Biochemist: The target is an EAL domain-containing protein from Alphaproteobacteria, possibly just one domain of it: MTIATTSDTTRIFIDRARFVQAMSVATLQGHLNDRSLNAEVFEMAGRIGIDCLTIELVDVVPVLQQQGLI

The starting design is a 92-residue minibinder: SPMVIYPNGGKEPPLYAETGAEAIFYIVKRALEFAIKLAIEHRDEGWKRRLRGIADRIEKDVNELEENRVLTPRQIRILKRKIRELRSLLRQ

Modelled complex:
């Protein structure tokens, strides 16, 4: 049994107005992919959404901090 | 506008964080709560080994958050208590 098959997900929405700099969905997705994180980044109504495996959230936080999102 | 966090695939009420620190606190706490749930549900050595690795990573991050003064002392105490709970379960 893998972590992916047993994990629930957590969705985080961050308003684009909180961005330190302009950031595309593709750029943030790339940073998460570089860390082999099972996260999906999307944009909706002026917000950036991130669907993450809940167990991986601790590894997602540093990426978001490094990008100035939190 | 606050950051919004939907735990458990949206099955739990959303959490609203006004600051990055609040968001980090909620996110790390949720990861710990879920790890504790998994430790209760899966008692075999394969799962314990995986969860010990996760506990190690989370503890490192919490220590870094404390060192850099990202979270309040109260928030750190709450997270460290949950880490101790998780590790206790993994020793049983």
């Amino acid at each position: 049994m893998t972590i992916a098959t047993t994990s629930d997900t957590t969705r985080i929405f961050i308003d684009r107005a909180r961005f330190v700099q302009a950031m595309s969905v593709a750029t943030l997705q790339g940073h998460l992919n570089d860390r082999s994180l099972n996260a999906e980044v999307f944009e909706m109504a002026g917000r950036i959404g991130i669907d993450c495996l809940t167990i991986e959230l601790v590894d997602v936080v540093p990426v978001l901090q490094q990008q100035g999102l939190i | 506008s606050p950051m919004v966090i939907y735990p458990n695939g949206g099955k739990e009420p959303p959490l609203y964080a006004e600051t990055g620190a609040e968001a980090i606190f909620y996110i790390v706490k949720r990861a710990l709560e879920f790890a504790i749930k998994l430790a209760i549900e899966h008692r075999d050595e394969g799962w314990k080994r995986r969860l010990r690795g996760i506990a190690d990573r989370i503890e490192k991050d919490v220590n870094e958050l404390e060192e850099n003064r990202v979270l309040t002392p109260r928030q750190i105490r709450i997270l460290k208590r949950k880490i101790r709970e998780l590790r206790s379960l993994l020793r049983q």

How does it sit on the target?

Structural biologist: The structures and outcomes here are all computed, and none is measured. The binder's first strand and the following loop pair with a target strand, making backbone hydrogen bonds to target Thr9, Arg11 and Phe13. Two binder helices cover a largely hydrophobic surface that includes target Ile55, Leu57, Val58 and Val61. Binder Arg30 and Arg57 form salt bridges with target Asp8 and Asp59, respectively.

Biochemist: Binder Val4 pairs with the backbone of target Phe13, while Gly20 grazes target Arg18 and Ile70. How would you categorise Val4Met with Gly20Asp: affinity-enhancing, reducing or neutral?

Structural biologist: Neutral, by prediction, so the start remains the current lead. Met4 adds packing against target Phe13 and Arg47, and Asp20 forms a salt bridge with target Arg18. Binder Met3 loses its contact with that arginine, which may offset the gains.

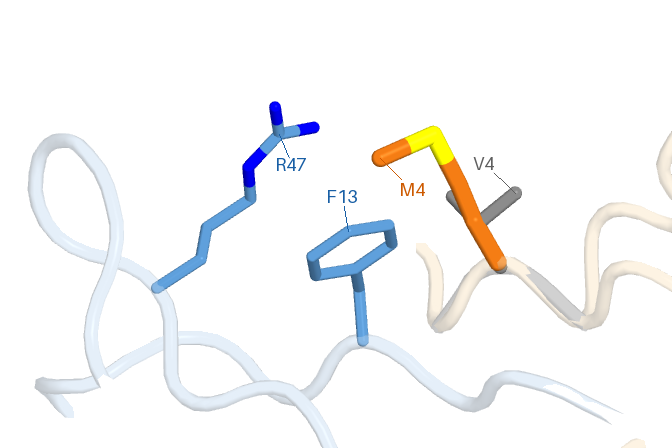
Val4Met beside target Phe13 and Arg47, with the old side chain gray, the new one orange and target residues blue. Only one of the repeated predictions is pictured each time, with dashes for its possible hydrogen bonds; the text counts only contacts that most of the models share.

Biochemist: Asp61, on the binder's second helix, lies close to target Asp59. Suppose I say Asp61Tyr impairs recognition. True?

Structural biologist: Not true; predicted recognition improves, and this variant becomes the current lead. Tyr61 rests against target Val61 and Pro62 and hydrogen-bonds to target Gln65. The edit probably helps both by removing repulsion between two negative charges and by covering nonpolar surface with a ring.

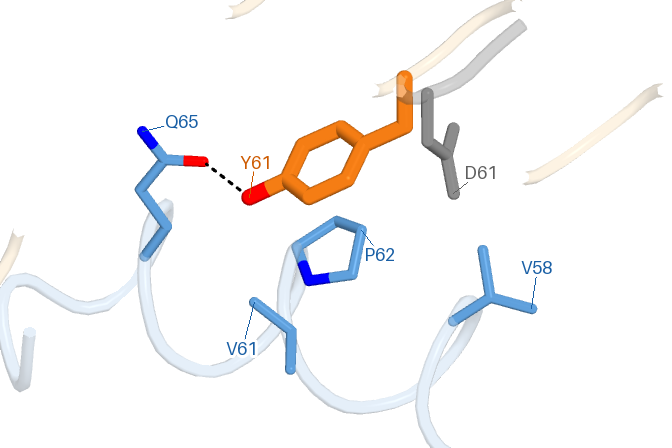
Asp61Tyr with target Val58, Val61, Pro62 and Gln65.

Biochemist: Binder Tyr6 pairs with the backbone of target Arg11 and leans on target Phe13. Does Tyr6Phe hurt binding?

Structural biologist: No, modelled binding is essentially unchanged, and the edit is not kept. Phe6 preserves both interactions, suggesting that the hydroxyl contributes little at this strand position.

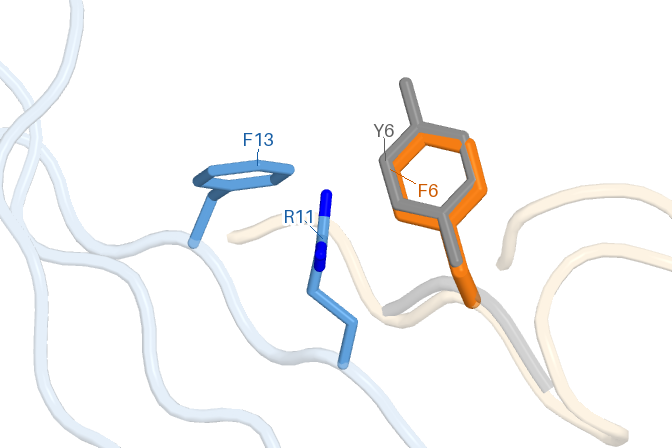
Tyr6Phe with target Arg11 and Phe13.

Biochemist: Ile24, on the binder's first helix, touches target Val61, Gln65 and Ile70. Does Ile24Thr retain less affinity than the current lead?

Structural biologist: No, it is predicted to retain about the same. Thr24 gives up that packing but hydrogen-bonds to target Gln65, plausibly an even trade. Ile24 stays.

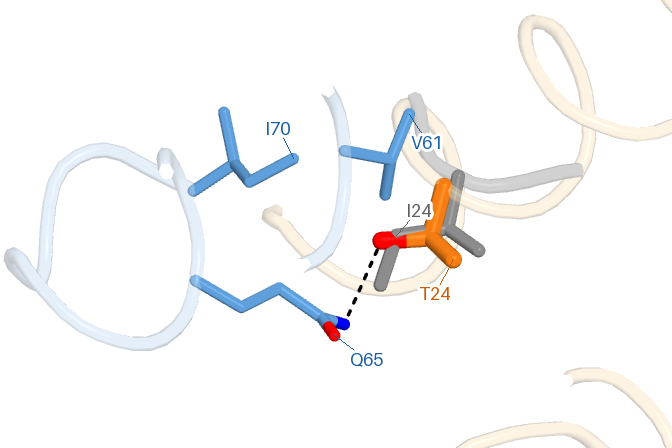
Ile24Thr with target Val61, Gln65 and Ile70.

Biochemist: Binder Met3 lies against target Ile14 and Ile70, and Arg57 has its salt bridge to target Asp59. Tell me whether Met3Gly with Arg57Tyr improves affinity.

Structural biologist: No, predicted affinity drops, and neither edit is kept. The binder sits differently, with Gly3 making no stable contact and Tyr57 meeting target Pro62 and Gln66. Losing a hydrophobic anchor or a charge pair could each be costly, but this variant cannot separate them.

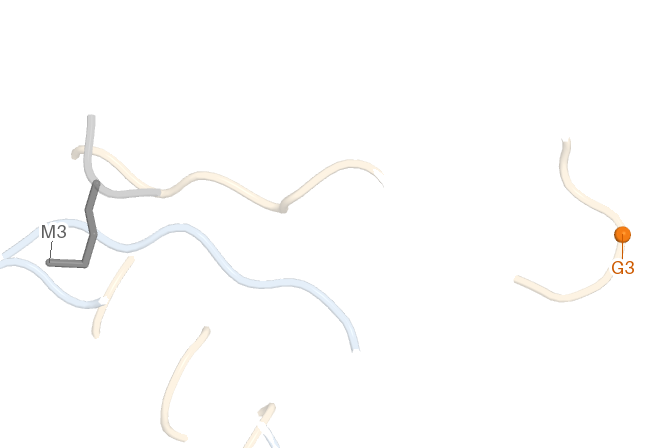
Met3Gly, with the old binder laid onto the new pose and no target residue near enough to draw.

Biochemist: Binder Val4 makes its backbone bond to target Phe13, and Arg50, on the second helix, only brushes target Ile55. Briefly, how does Val4Trp with Arg50Met change binding?

Structural biologist: It erodes predicted binding, so the current lead stands. Trp4 keeps the backbone bond without adding packing, Met50 skims target Ile3, and binder Ser1 loses its hydrogen bond to target Asp15. These small shifts do not clearly explain the decline or assign it to either edit.

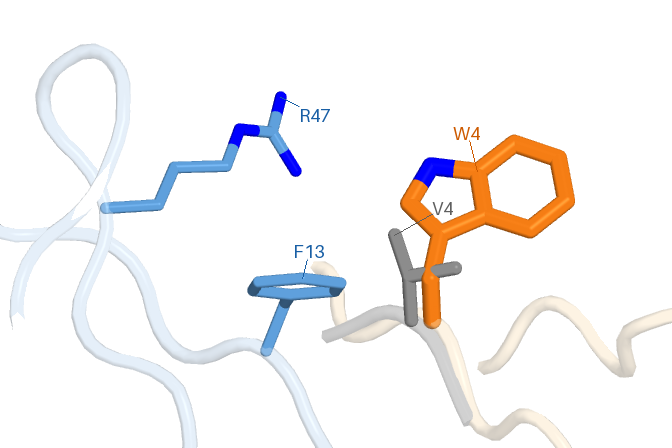
Val4Trp with target Phe13 and Arg47.

Biochemist: Take Arg50Leu alone, replacing that same light touch on target Ile55. Is it enhancing, reducing or neutral for affinity?

Structural biologist: Neutral in the prediction, and not carried forward. Leu50 reaches target Ile3, and binder Trp47 picks up target Met1. Extra contact with the very start of the target chain seems to be worth little.

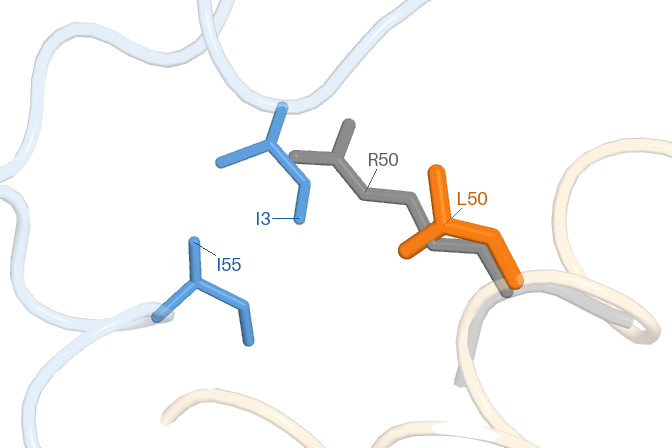
Arg50Leu with target Ile3 and Ile55.

Biochemist: Binder Gly9, in a loop, pairs with the backbone of target Thr9, while Leu65 hardly reaches target Gln65. Is it true that Gly9Ser with Leu65Phe would impair recognition?

Structural biologist: Not true; computed recognition stays steady, and both edits are left behind. Ser9 adds a hydrogen bond to target Thr9, while Phe65 remains peripheral. Binder Tyr61 trades contacts with target Val61 and Gln65 for target Val58 and Asp59, so the interface appears to rearrange without a net gain.

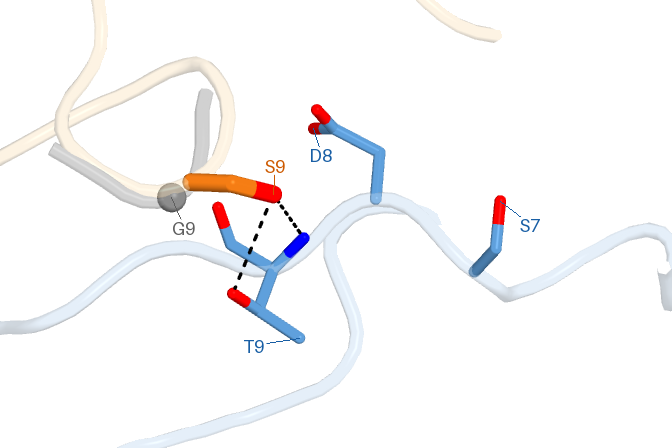
Gly9Ser with target Ser7, Asp8 and Thr9.

Biochemist: Ala35, on the binder's first helix, has no consistent contact with the target. Does Ala35Tyr hurt binding?

Structural biologist: No, it is predicted to help greatly, and it joins Tyr61 in the current lead. Tyr35 packs against target Ile55 and Val58 and hydrogen-bonds to the backbone of both. The ring probably fills space that alanine leaves empty while delivering its hydroxyl to main-chain polar groups. The gain comes even though binder Arg30 loses its salt bridge to target Asp8.

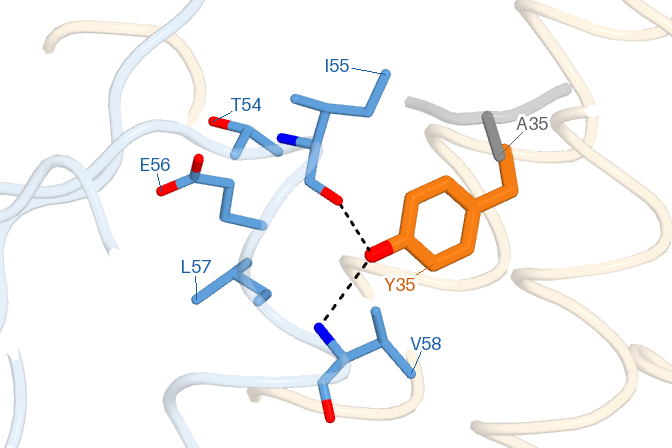
Ala35Tyr with target Thr54, Ile55, Glu56, Leu57 and Val58.

Biochemist: Binder Asn8 pairs with the backbone of target Thr9, and Tyr35 has the contacts you just described. Does Asn8Val with Tyr35Trp retain less affinity than the current lead?

Structural biologist: Yes, far less by prediction, so both are dropped. Trp35 still packs, but hydrogen-bonds only to target Ile55. Val8 keeps its backbone bond to target Thr9, while binder Gly9 loses its own. The larger ring may fit the backbone groups poorly, or valine may distort the loop; either could contribute.

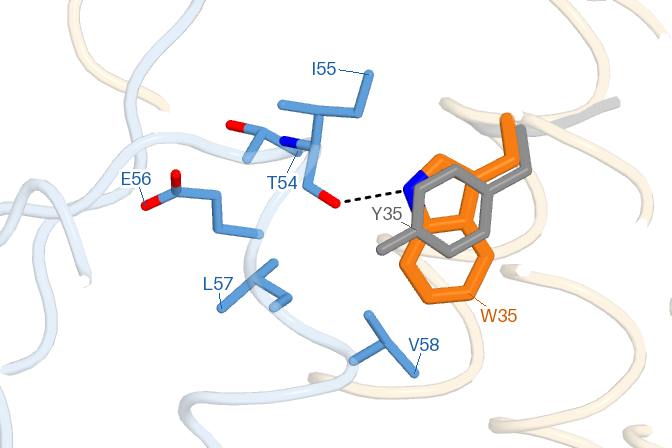
Tyr35Trp with target Thr54, Ile55, Glu56, Leu57 and Val58.

Biochemist: Back to binder Tyr6, paired with target Arg11 and resting on target Phe13. Can you tell me whether Tyr6Met improves affinity?

Structural biologist: Expected affinity is steady, so Tyr6 stays. Met6 keeps the backbone bond and lies against both target residues, although binder Ile5 loses contact with target Ile12. Taken with Tyr6Phe, this suggests that several sizeable, mostly nonpolar side chains serve here.

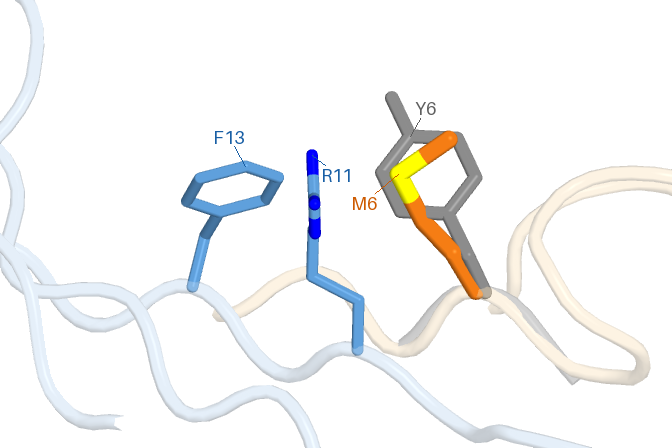
Tyr6Met with target Arg11 and Phe13.

Biochemist: Leu38, on the binder's first helix, contacts target Ala4 and Ile55. What does Leu38Phe do to binding?

Structural biologist: It leaves modelled binding as is and is not adopted. Phe38 also reaches target Thr5 and Thr6, and binder Lys37 engages the start of the target chain. Binder Ile54 loses target Ile55, however, perhaps cancelling any benefit.

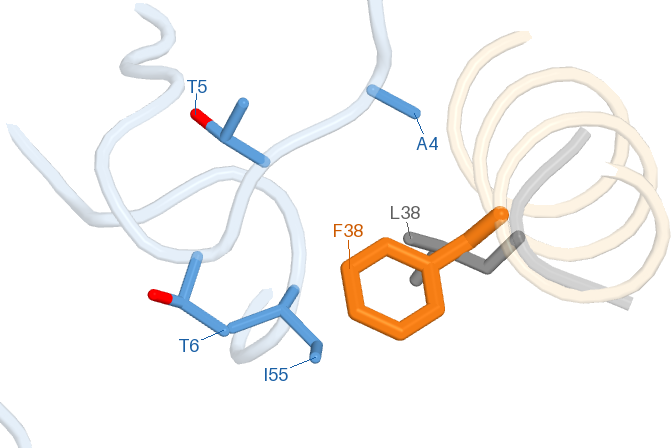
Leu38Phe with target Ala4, Thr5, Thr6 and Ile55.

Biochemist: Binder Glu18, in a loop, has a backbone hydrogen bond with target Arg18. Where does Glu18Tyr fall: affinity-enhancing, reducing or neutral?

Structural biologist: It is computed to be neutral, so Glu18 remains. Tyr18 loses the bond and only grazes the arginine, which suggests that this loop contact carries little weight.

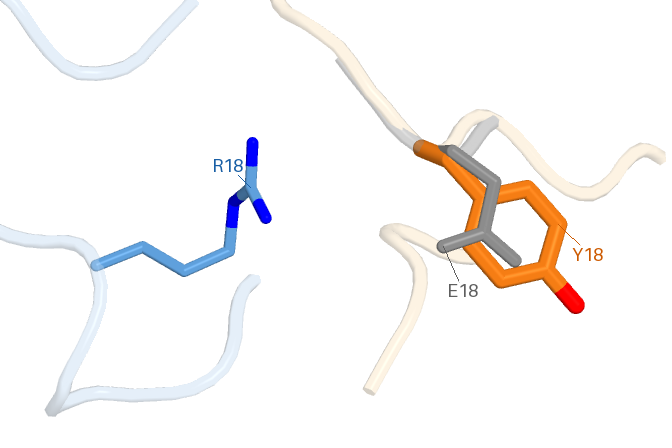
Glu18Tyr with target Arg18.

Biochemist: Binder Ala23 sits against target Ile70, and Arg50 lightly touches target Thr6 and Ile55. Ala23Ile with Arg50Ile would impair recognition: true or not?

Structural biologist: True, predicted recognition is impaired, and the pair is set aside. Ile23 still meets target Ile70, Ile50 meets target Met1, and binder Ile5 loses target Ile12. A branched side chain might crowd position 23 in the first helix, but nothing isolates that effect.

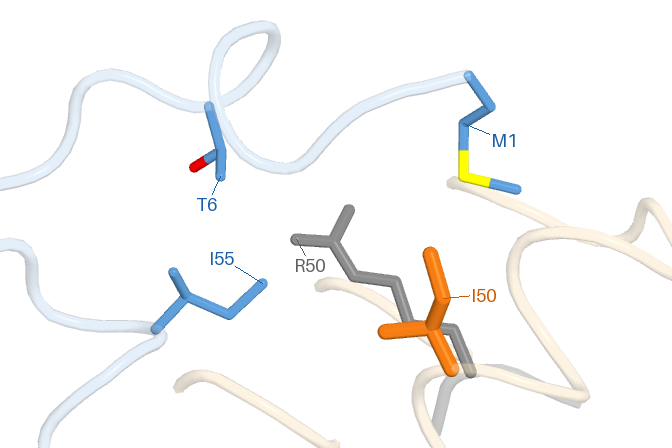
Arg50Ile with target Met1, Thr6 and Ile55.

Biochemist: Binder Tyr35 both packs against and hydrogen-bonds to target Ile55 and Val58. Does Tyr35Phe hurt binding?

Structural biologist: Yes, it hurts predicted binding badly, so tyrosine stays. Phe35 makes neither hydrogen bond and touches only target Ile55, while binder Leu38 and Ile54 also lose packing. Since only the hydroxyl is removed, the likely explanation is that its bonds seat the ring and hold the neighbouring side chains against the target.

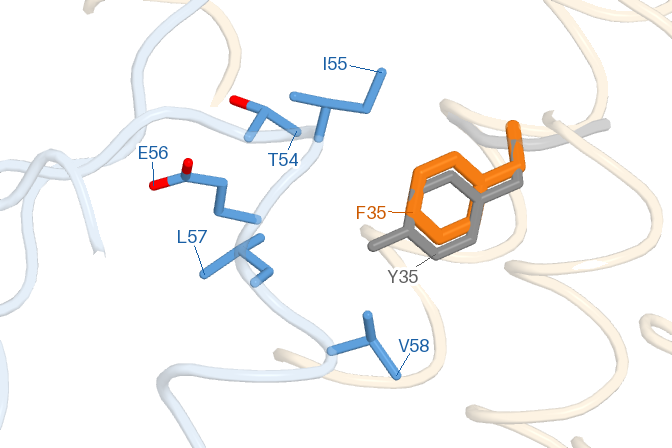
Tyr35Phe with target Thr54, Ile55, Glu56, Leu57 and Val58.

Biochemist: Binder Met3 now contacts target Ile14 and Arg18, and Ile27, on the first helix, contacts target Ile12, Leu57 and Val61. Does Met3Ile with Ile27Leu hold less affinity than the current lead?

Structural biologist: No, it is predicted to hold more, and it becomes the current lead. Binder Ile3 keeps the same partners, Leu27 keeps target Ile12 and Val61, and binder Ile5 loses target Ile12. The contacts do not explain the gain. Isoleucine generally suits strands and leucine suits helices, which may matter, but neither edit can be credited alone.

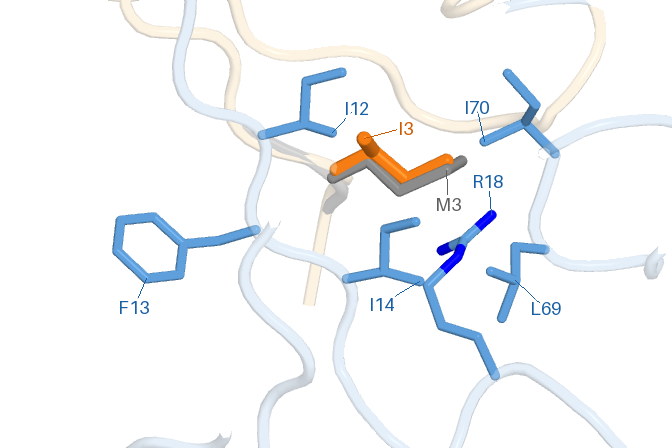
Met3Ile with target Ile12, Phe13, Ile14, Arg18, Leu69 and Ile70.

Biochemist: Ile58, on the binder's second helix, rests on target Val58. Tell me whether Ile58Val improves affinity.

Structural biologist: No, predicted affinity is steady, and isoleucine is retained. The shorter side chain still reaches target Val58, which seems sufficient even though binder Ile54 loses touch with that residue.

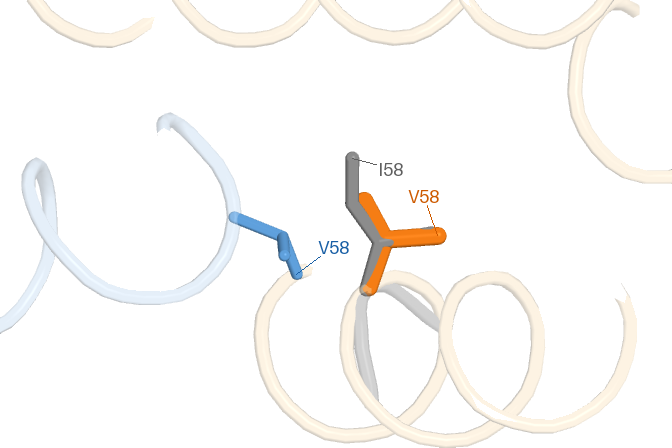
Binder Ile58Val with target Val58.

Biochemist: Binder Arg50 still just brushes target Ile55. In short, how does Arg50Gly change binding?

Structural biologist: It leaves predicted binding as is, and the current lead is unchanged. Gly50 makes no lasting target contact. As with Arg50Leu, the result suggests that the arginine adds little to the interface.

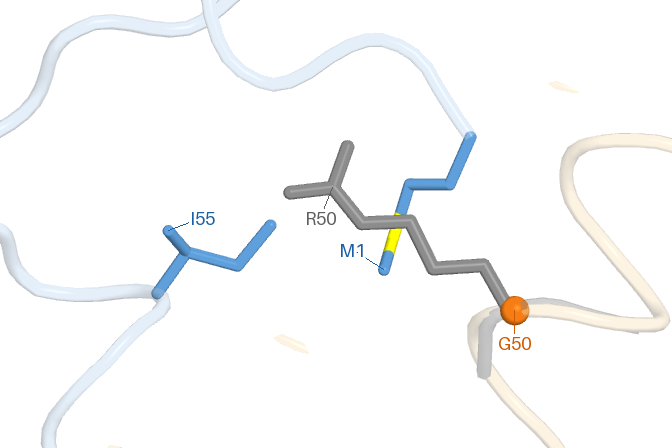
Arg50Gly with target Met1 and Ile55.

Biochemist: Which design ranks best overall?

Structural biologist: The one carrying Met3Ile, Ile27Leu, Ala35Tyr and Asp61Tyr, which is predicted to bind far better than the start: SPIVIYPNGGKEPPLYAETGAEAIFYLVKRALEFYIKLAIEHRDEGWKRRLRGIADRIEKYVNELEENRVLTPRQIRILKRKIRELRSLLRQ

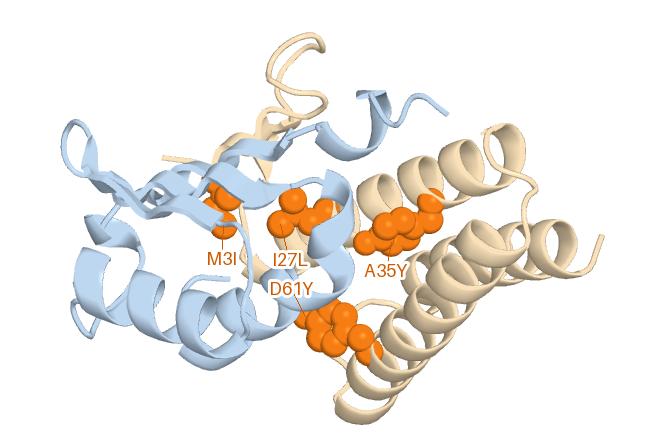
The whole final complex, with the target pale blue, the binder pale orange and side chains that differ from the start as orange spheres.

Biochemist: So what does this target want from a binder?

Structural biologist: Above all, the predictions favor tyrosine at binder position 35, with its ring against target Ile55 and Val58 and its hydroxyl bonded to their backbone. At binder position 61, they favor tyrosine over a negative charge beside target Asp59. They also favor binder Ile3 and Leu27 together, as hydrophobic side chains facing target Ile14, Ile12 and Val61.

Around these, the best design keeps backbone pairing through binder positions 4, 6, 8 and 9, nonpolar packing from binder Phe34, Leu38, Trp47 and Ile58, and the salt bridge from binder Arg57. Binder positions 6, 18, 24, 38 and 58 tolerate the substitutions tried, and extra contacts with the start of the target chain bring no predicted benefit.

The predictions argue most clearly against losing the Tyr35 hydroxyl. They also disfavor Asn8Val with Tyr35Trp, Met3Gly with Arg57Tyr, Val4Trp with Arg50Met, and Ala23Ile with Arg50Ile, though those warnings apply to the pairs and cannot be pinned on a single edit.